The site on YbeY, an endoribonuclease from Bacillota, posed a problem of mixed chemistry. Hydrophobic side chains lay among acidic and basic ones, so a binder had to cover the nonpolar surface while accommodating the charges around it.

Target sequence: MATNNKVEISIEQKEVKIEPGIKLLMRRTCHAVLLGEEFKDKCEIGIRIVNDEIIQELNRVHRNIDEPTDVLSFPIGENGVYEKNPSTGAVILGDIVINAQRVVEQAEKYRHSVQREFAYLTAHSMLHLLGYDHVNGGLEEVRMREKEEAVLTQLGLAKGTNYYMED

Starting 67-residue minibinder: DPELRRRLDALAEKYQRIQRRPGGRPSADPELRAEFDSLGRDLEAAGAAEPMIIFLRIARRLLARRQ

Predicted starting complex, target first:
């Protein structure tokens, strides 16, 4: 029953050392979101870990906001229509760009592990790629937060939990 | 390079104008894609800063569909 999902993760910055296991955690996060949403098709997701400077330029072009941010989501389709990779038949969900500098800052500010913060932003962005939108606020925002926390709990990263790799 | 920066600014403005149109899809605009490809080649040749190169890789992924 393994969905043959393809999560391509690239590190495109040097300001923050990305600890071993972060890429695997992010892949597990993507899979957990897809499972929780009962998404049955295989899909492709790209994730890029960048810095303040790279994401600021992306934010300027994509959202017309010339400021760094913590994450950007680039869904492939608009109006709810996604394309498939003709070679594999996989649904191309899109790309996620995560600012490693902001991850470290937010983990410190909110007193979370770096691991939890990477997983949180990954889950949040995956929900956006799947069409969730918190712009209207209210119940949809609450539902997104509940889904994100459920995923983090499944990964052993619930609020107030120290993350440890078991031997 | 100020000239390459001006070209990128102009492309960003075109991208945003297409986004603002009802049903606008910058990733589906062949002229915009060709302009990003041309700028990408020039920026790479000039040794441009990584933010522009990374942005162009993302834009090209969105525009380059497997056939």
């Amino acid at each position: 029953m393994a969905t043959n999902n393809k999560v391509e993760i690239s590190i495109e910055q040097k300001e923050v050392k990305i600890e071993p296991g972060i890429k695997l955690l992010m892949r597990r996060t993507c899979h957990a979101v897809l499972l929780g949403e009962e998404f049955k098709d295989k899909c492709e997701i790209g994730i890029r870990i960048v810095n303040d400077e790279i994401i600021q330029e992306l934010n300027r072009v994509h959202r017309n906001i010339d400021e760094p941010t913590d994450v950007l989501s680039f869904p492939i389709g608009e109006n709810g229509v996604y394309e498939k990779n003709p070679s594999t038949g996989a649904v191309i969900l899109g790309d996620i760009v995560i600012n490693a500098q902001r991850v470290v800052e937010q983990a410190e500010k909110y007193r979370h592990s770096v691991q939890r913060e990477f997983a949180y932003l990954t889950a949040h962005s995956m929900l956006h790629l799947l069409g969730y939108d918190h712009v209207n606020g209210g119940l949809e925002e609450v539902r997104m937060r509940e889904k994100e926390e459920a995923v983090l709990t499944q990964l052993g990263l619930a609020k107030g939990t120290n993350y440890y790799m078991e031997d | 390079d100020p000239e390459l920066r001006r070209r990128l600014d102009a492309l960003a403005e075109k991208y945003q104008r297409i986004q603002r149109r009802p049903g606008g899809r910058p990733s589906a605009d062949p002229e915009l894609r060709a302009e990003f490809d041309s700028l990408g080649r020039d920026l790479e040749a000039a040794g441009a800063a990584e933010p522009m190169i990374i942005f162009l890789r993302i834009a090209r992924r969105l525009l380059a569909r497997r056939q």

The structures and the effects on binding were all predictions, never measured, and may be mistaken. The binder met the target mainly through its first and third helices. Each candidate carried mutations in the binder and was compared with the incumbent, the best design up to then.

## Candidate 1

Phe55→Arg made predicted affinity fall sharply. The phenylalanine, on the third helix, had rested against target Leu58 and Val61, and with arginine no reliable complex emerged. A charge probably suited this nonpolar patch poorly.

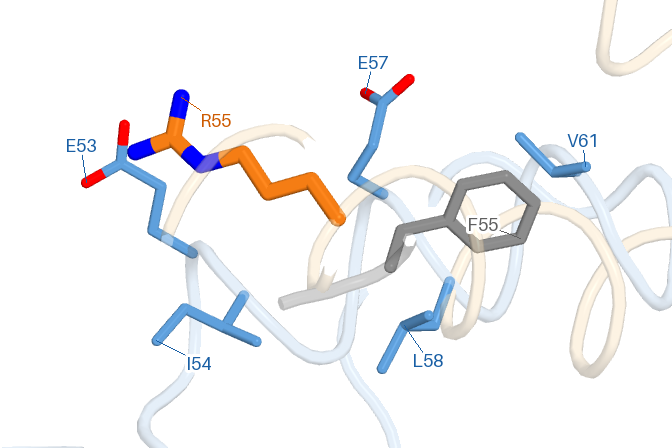
Phe55→Arg on the earlier pose near target Leu58 and Val61, with the old side chain gray, the new one orange and target residues blue. In every panel, a dashed line is a polar contact in that particular model; the description keeps to bonds found in a majority of the models.

## Candidate 2

Asp9→Glu came out far behind in the prediction. On the first helix, the aspartate had formed a salt bridge with target Arg60. Glutamate kept the charge, yet left the binder without a dependable placement, suggesting that side-chain length also mattered.

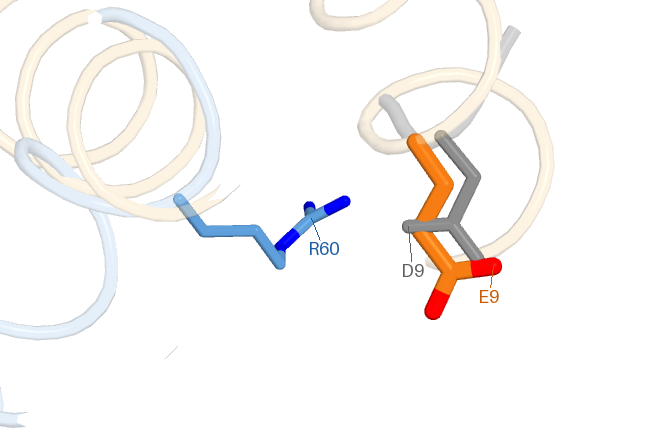
Asp9→Glu on the earlier pose, with target Arg60.

## Candidate 3

Ile58→Tyr was expected to hurt badly. The isoleucine had lain between the third helix and target Arg48 and Leu58. The mutant could not be placed with confidence, perhaps because the ring needed more room.

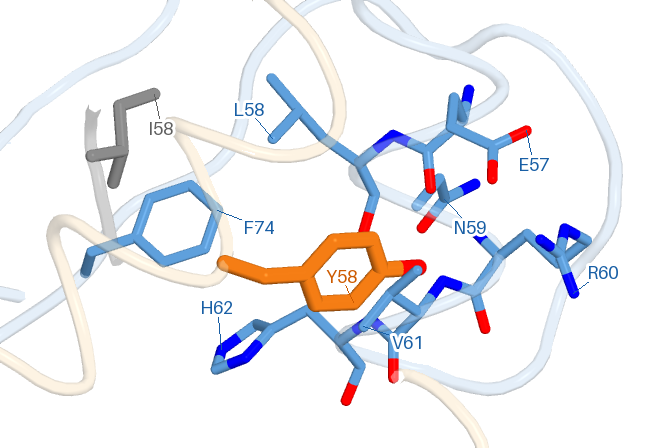
Ile58→Tyr on the earlier pose, near target Leu58, Val61 and Phe74.

## Candidate 4

With Ala49→Pro, predicted affinity rose, and the candidate became the incumbent. Neither residue made lasting contact with the target, so the interface offered no explanation. Proline may have stiffened the loop leading into the third helix.

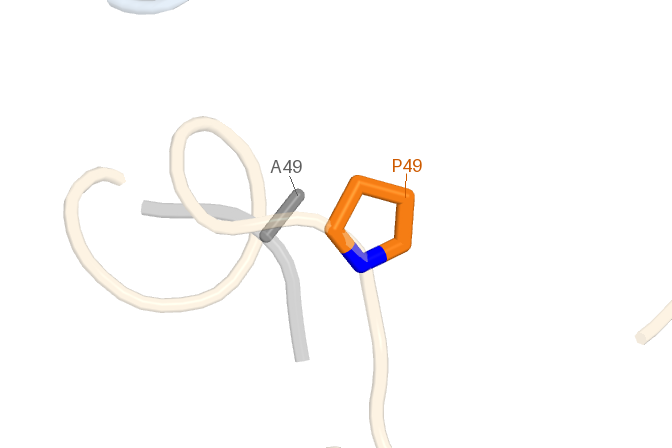
Ala49→Pro, with no target residue close enough to draw.

## Candidate 5

Gln16→Val lowered predicted affinity greatly. From the first helix, the glutamine had hydrogen-bonded to the backbone of target Arg60 and Val61 and touched Asn64. Valine's side chain cannot form such bonds, which may explain why no trustworthy binding arrangement was found.

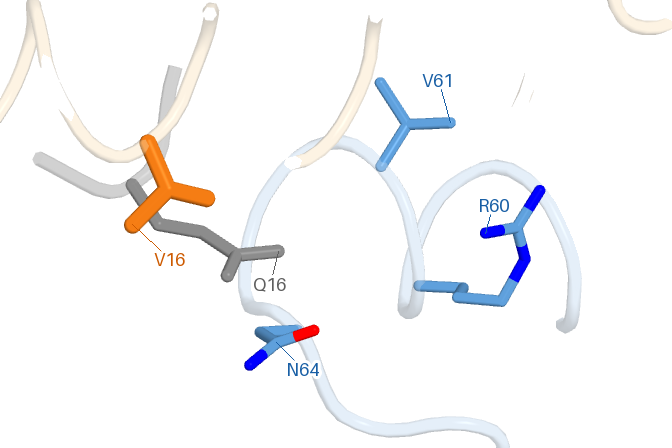
Gln16→Val, with target Arg60, Val61 and Asn64.

## Candidate 6

Leu62→Ile came out ahead in the prediction and was carried forward. Isoleucine kept this third-helix position against target Phe74 and Asp95 and also reached Arg48. Binder Leu63 now met target Leu58, Val61 and His62, while binder Arg65 left target Asp95. Branching nearer the backbone may have seated the helix better.

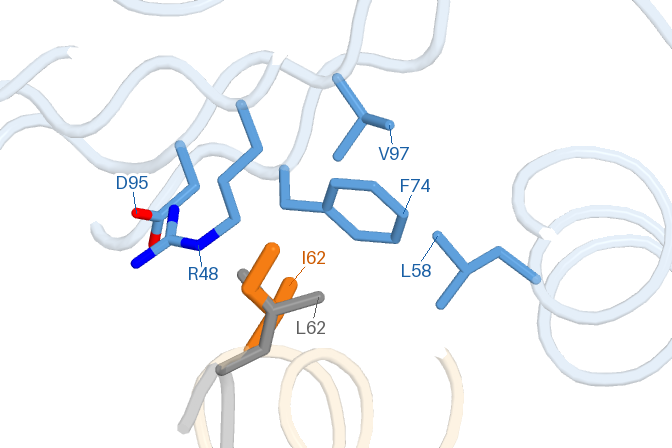
Leu62→Ile, with target Arg48, Phe74 and Asp95.

## Candidate 7

Phe55→Val/Ala59→Val was expected to help, and both mutations joined the incumbent. Where Phe55 had covered target Glu57, Leu58 and Val61, valine touched target Ile54 and Glu57. Binder position 59 only grazed target Leu58, before and after.

Binder Leu63 lost its recent contacts, but binder Arg65 gained a salt bridge to target Glu8 and lay against Ile92, although near the like-charged Arg48. The third helix seemed to have resettled, and neither mutation could be credited alone.

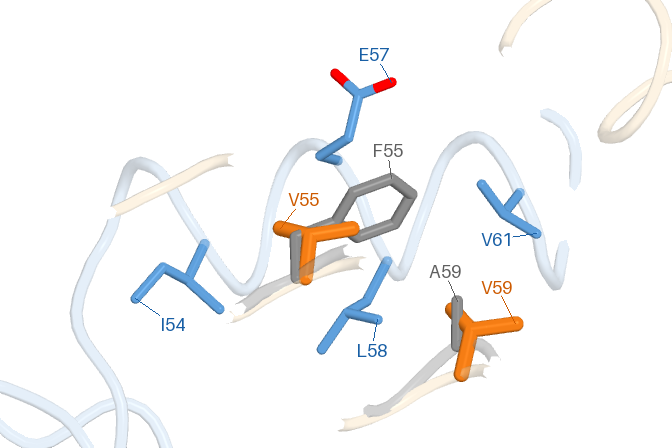
Phe55→Val/Ala59→Val, with target Ile54, Glu57, Leu58 and Val61.

## Candidate 8

Predicted affinity dropped steeply with Val55→Glu. Valine's contacts with target Ile54 and Glu57 gave way to an uncertain complex, and repulsion from Glu57 may have contributed. Since arginine had also fared badly here, the position appeared to need a nonpolar residue.

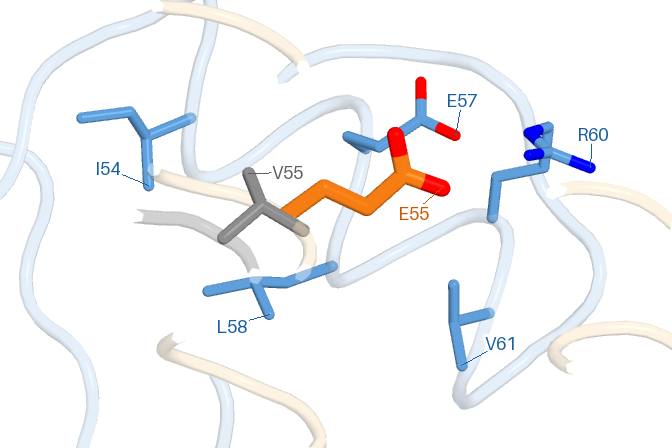
Val55→Glu on the earlier pose, near target Ile54 and Glu57.

## Candidate 9

Ile62→Met came out behind in the prediction. Both residues touched target Phe74 and Asp95, so the contacts did not explain the difference. Isoleucine had now outperformed leucine and methionine, possibly through its more constrained shape.

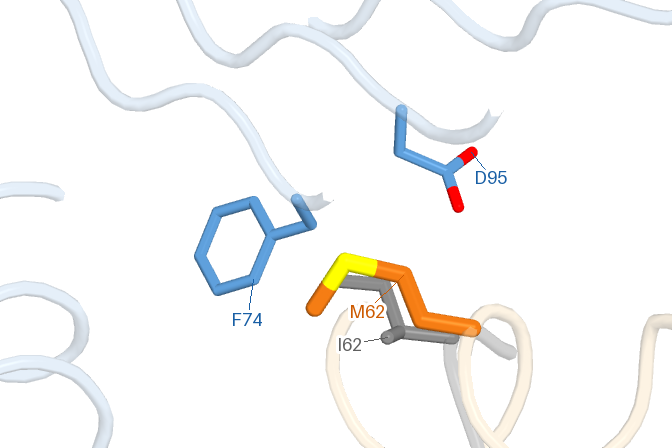
Ile62→Met, with target Phe74 and Asp95.

## Candidate 10

Ile54→Tyr, on the binder's third helix, was expected to hurt considerably. Tyrosine retained the contacts with target Glu12 and the target's own Ile54, but binder Arg65 lost its salt bridge to target Glu8. The bulky ring may have disturbed the helix's fit.

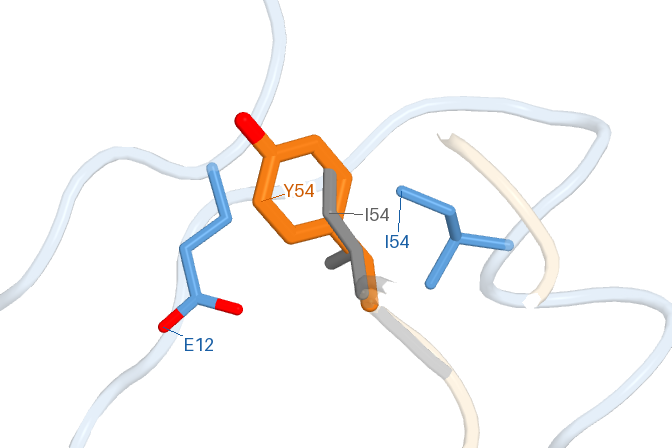
Binder Ile54→Tyr, with target Glu12 and Ile54.

## Candidate 11

Glu50→Asp brought a large fall in predicted affinity. The glutamate, at the start of the third helix, had merely brushed target Lys14, yet its shorter replacement yielded no convincing complex. So faint a contact could hardly account for the result.

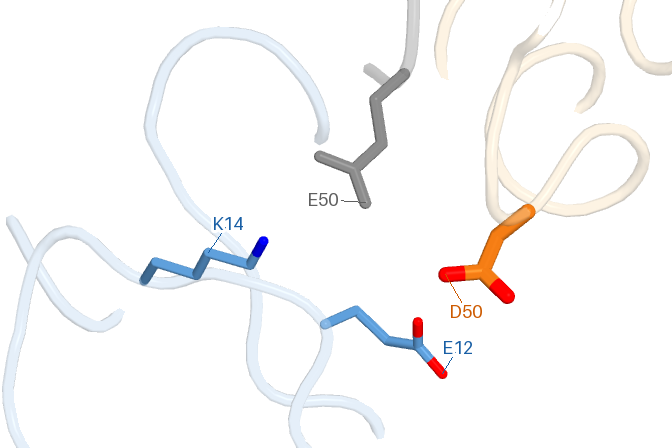
Glu50→Asp on the earlier pose, with target Glu12 and Lys14.

## Candidate 12

Glu50→Val/Arg66→Lys finished well behind in the prediction. Glu50 had only skimmed target Lys14, as Arg66 in the binder's tail had target Glu83, but the mutant's placement was unreliable. The preceding candidate cast suspicion on position 50, although the two effects could not be separated.

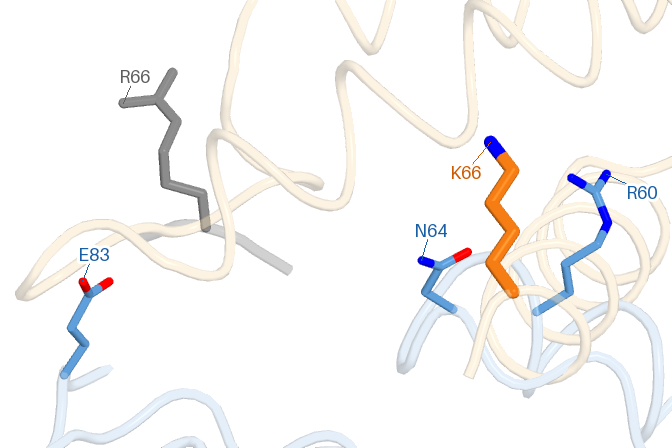
Arg66→Lys on the earlier pose, with target Arg60, Asn64 and Glu83.

## Candidate 13

With Val59→Tyr, predicted affinity fell a long way. Valine had scarcely reached target Leu58, whereas tyrosine pressed against target Val61 and hydrogen-bonded to His62. The binder shifted, however, and its Tyr15 lost both its contact with Val61 and its hydrogen bond to His62. Binder Gln16 exchanged the backbone of target Arg60 for that of His62. The new ring apparently displaced the first helix from partners it already served.

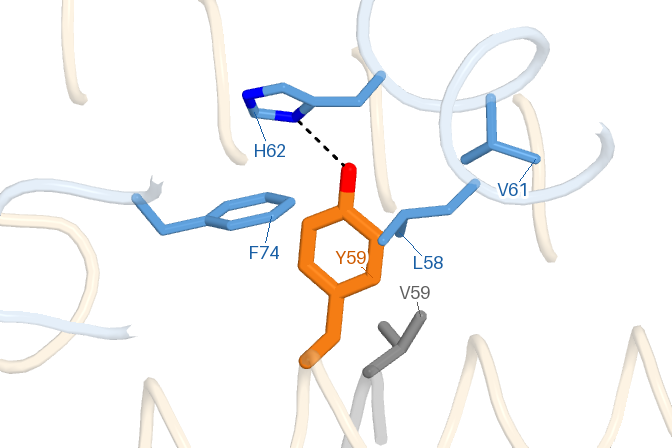
Val59→Tyr, with target Leu58, Val61, His62 and Phe74.

## Candidate 14

Ala12→Leu/Ser27→Asp was expected to do substantial harm. Leucine still touched target Val61, while aspartate gave up the loop serine's slight contact with target Ile76. Binder Tyr15 and Gln19 lost hydrogen bonds to target His62, and binder Asp9 approached the like-charged target Glu57. Leucine may have pried the first helix outward, though its effect was not isolated.

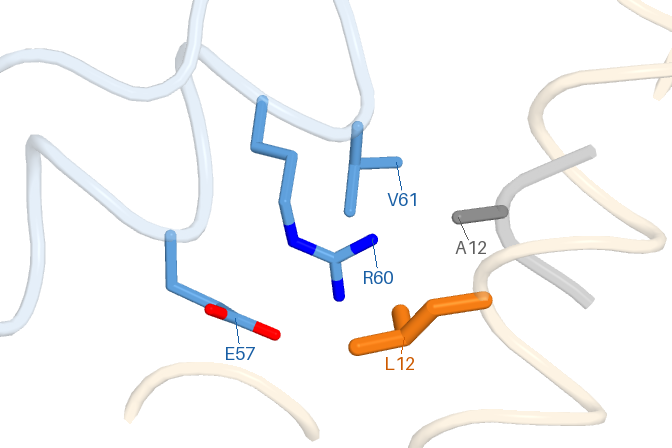
Ala12→Leu, with target Glu57, Arg60 and Val61.

## Candidate 15

Ala12→Arg/Ile62→Leu also trailed far behind in the prediction. Arginine kept the contact with target Val61 but brought its positive charge against target Arg60. Leucine still met target Phe74 and Asp95, but reversed an earlier favorable mutation. Binder Arg25 and Arg65 lost their salt bridges to target Glu83 and Glu8, respectively. Either mutation could have contributed.

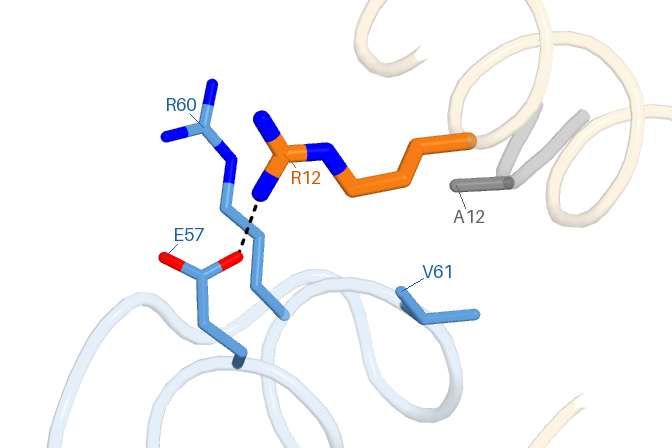
Ala12→Arg, with target Glu57, Arg60 and Val61.

## Candidate 16

Pro51→Val left predicted affinity about level, and the incumbent stayed. Early in the third helix, valine kept proline's contact with target Glu53 and added target Ile54. Binder Arg65 lost its salt bridge to target Glu8 and its packing against Asp95, so gains and losses may have cancelled.

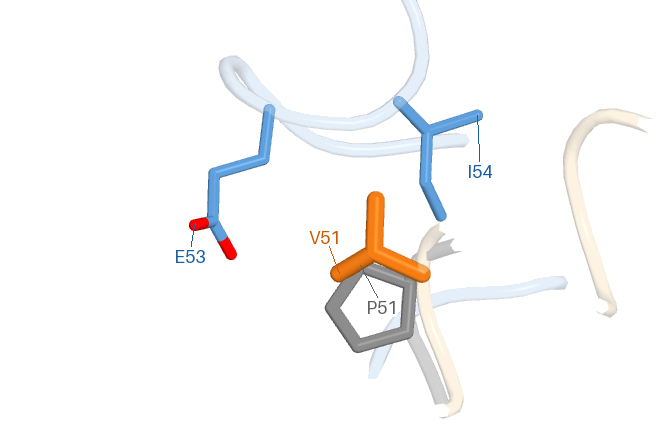
Pro51→Val, with target Glu53 and Ile54.

## What the predictions favored

The best design was candidate 7, which carried Ala49→Pro/Phe55→Val/Ala59→Val/Leu62→Ile. Its complex was modelled with confidence, and its predicted affinity stood far above the starting design's.

Final sequence: DPELRRRLDALAEKYQRIQRRPGGRPSADPELRAEFDSLGRDLEAAGAPEPMIIVLRIVRRILARRQ

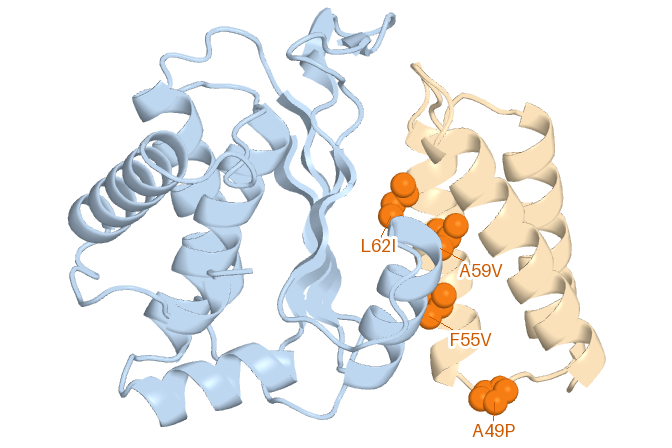
The final complex, with the target pale blue, the binder pale orange and the mutated side chains as orange spheres.

On the binder's first helix, the predictions favored precisely placed polar groups: Asp9 paired with target Arg60, Gln16 bonded to the target backbone, and Tyr15 and Gln19 bonded to target His62. A small residue at binder position 12 seemed preferable, although larger ones were tried only alongside other mutations.

On the third helix, they favored compact, branched hydrophobic residues. Binder Ile54, Val55, Ile58 and Ile62 covered the surface running from target Ile54 past Leu58 to Phe74, with Val59 alongside. Binder Arg61 and Arg65 supplied positive charge opposite target Glu8, and Arg65 also paired with Asp95. Proline at binder position 49 and glutamate at 50 were preferred for reasons the contacts did not reveal.

The predictions argued against either charge at binder position 55, tyrosine at 54, 58 or 59, lengthening Asp9 and removing the amide of Gln16. A new contact was of little use in the models when it cost the binder its established fit.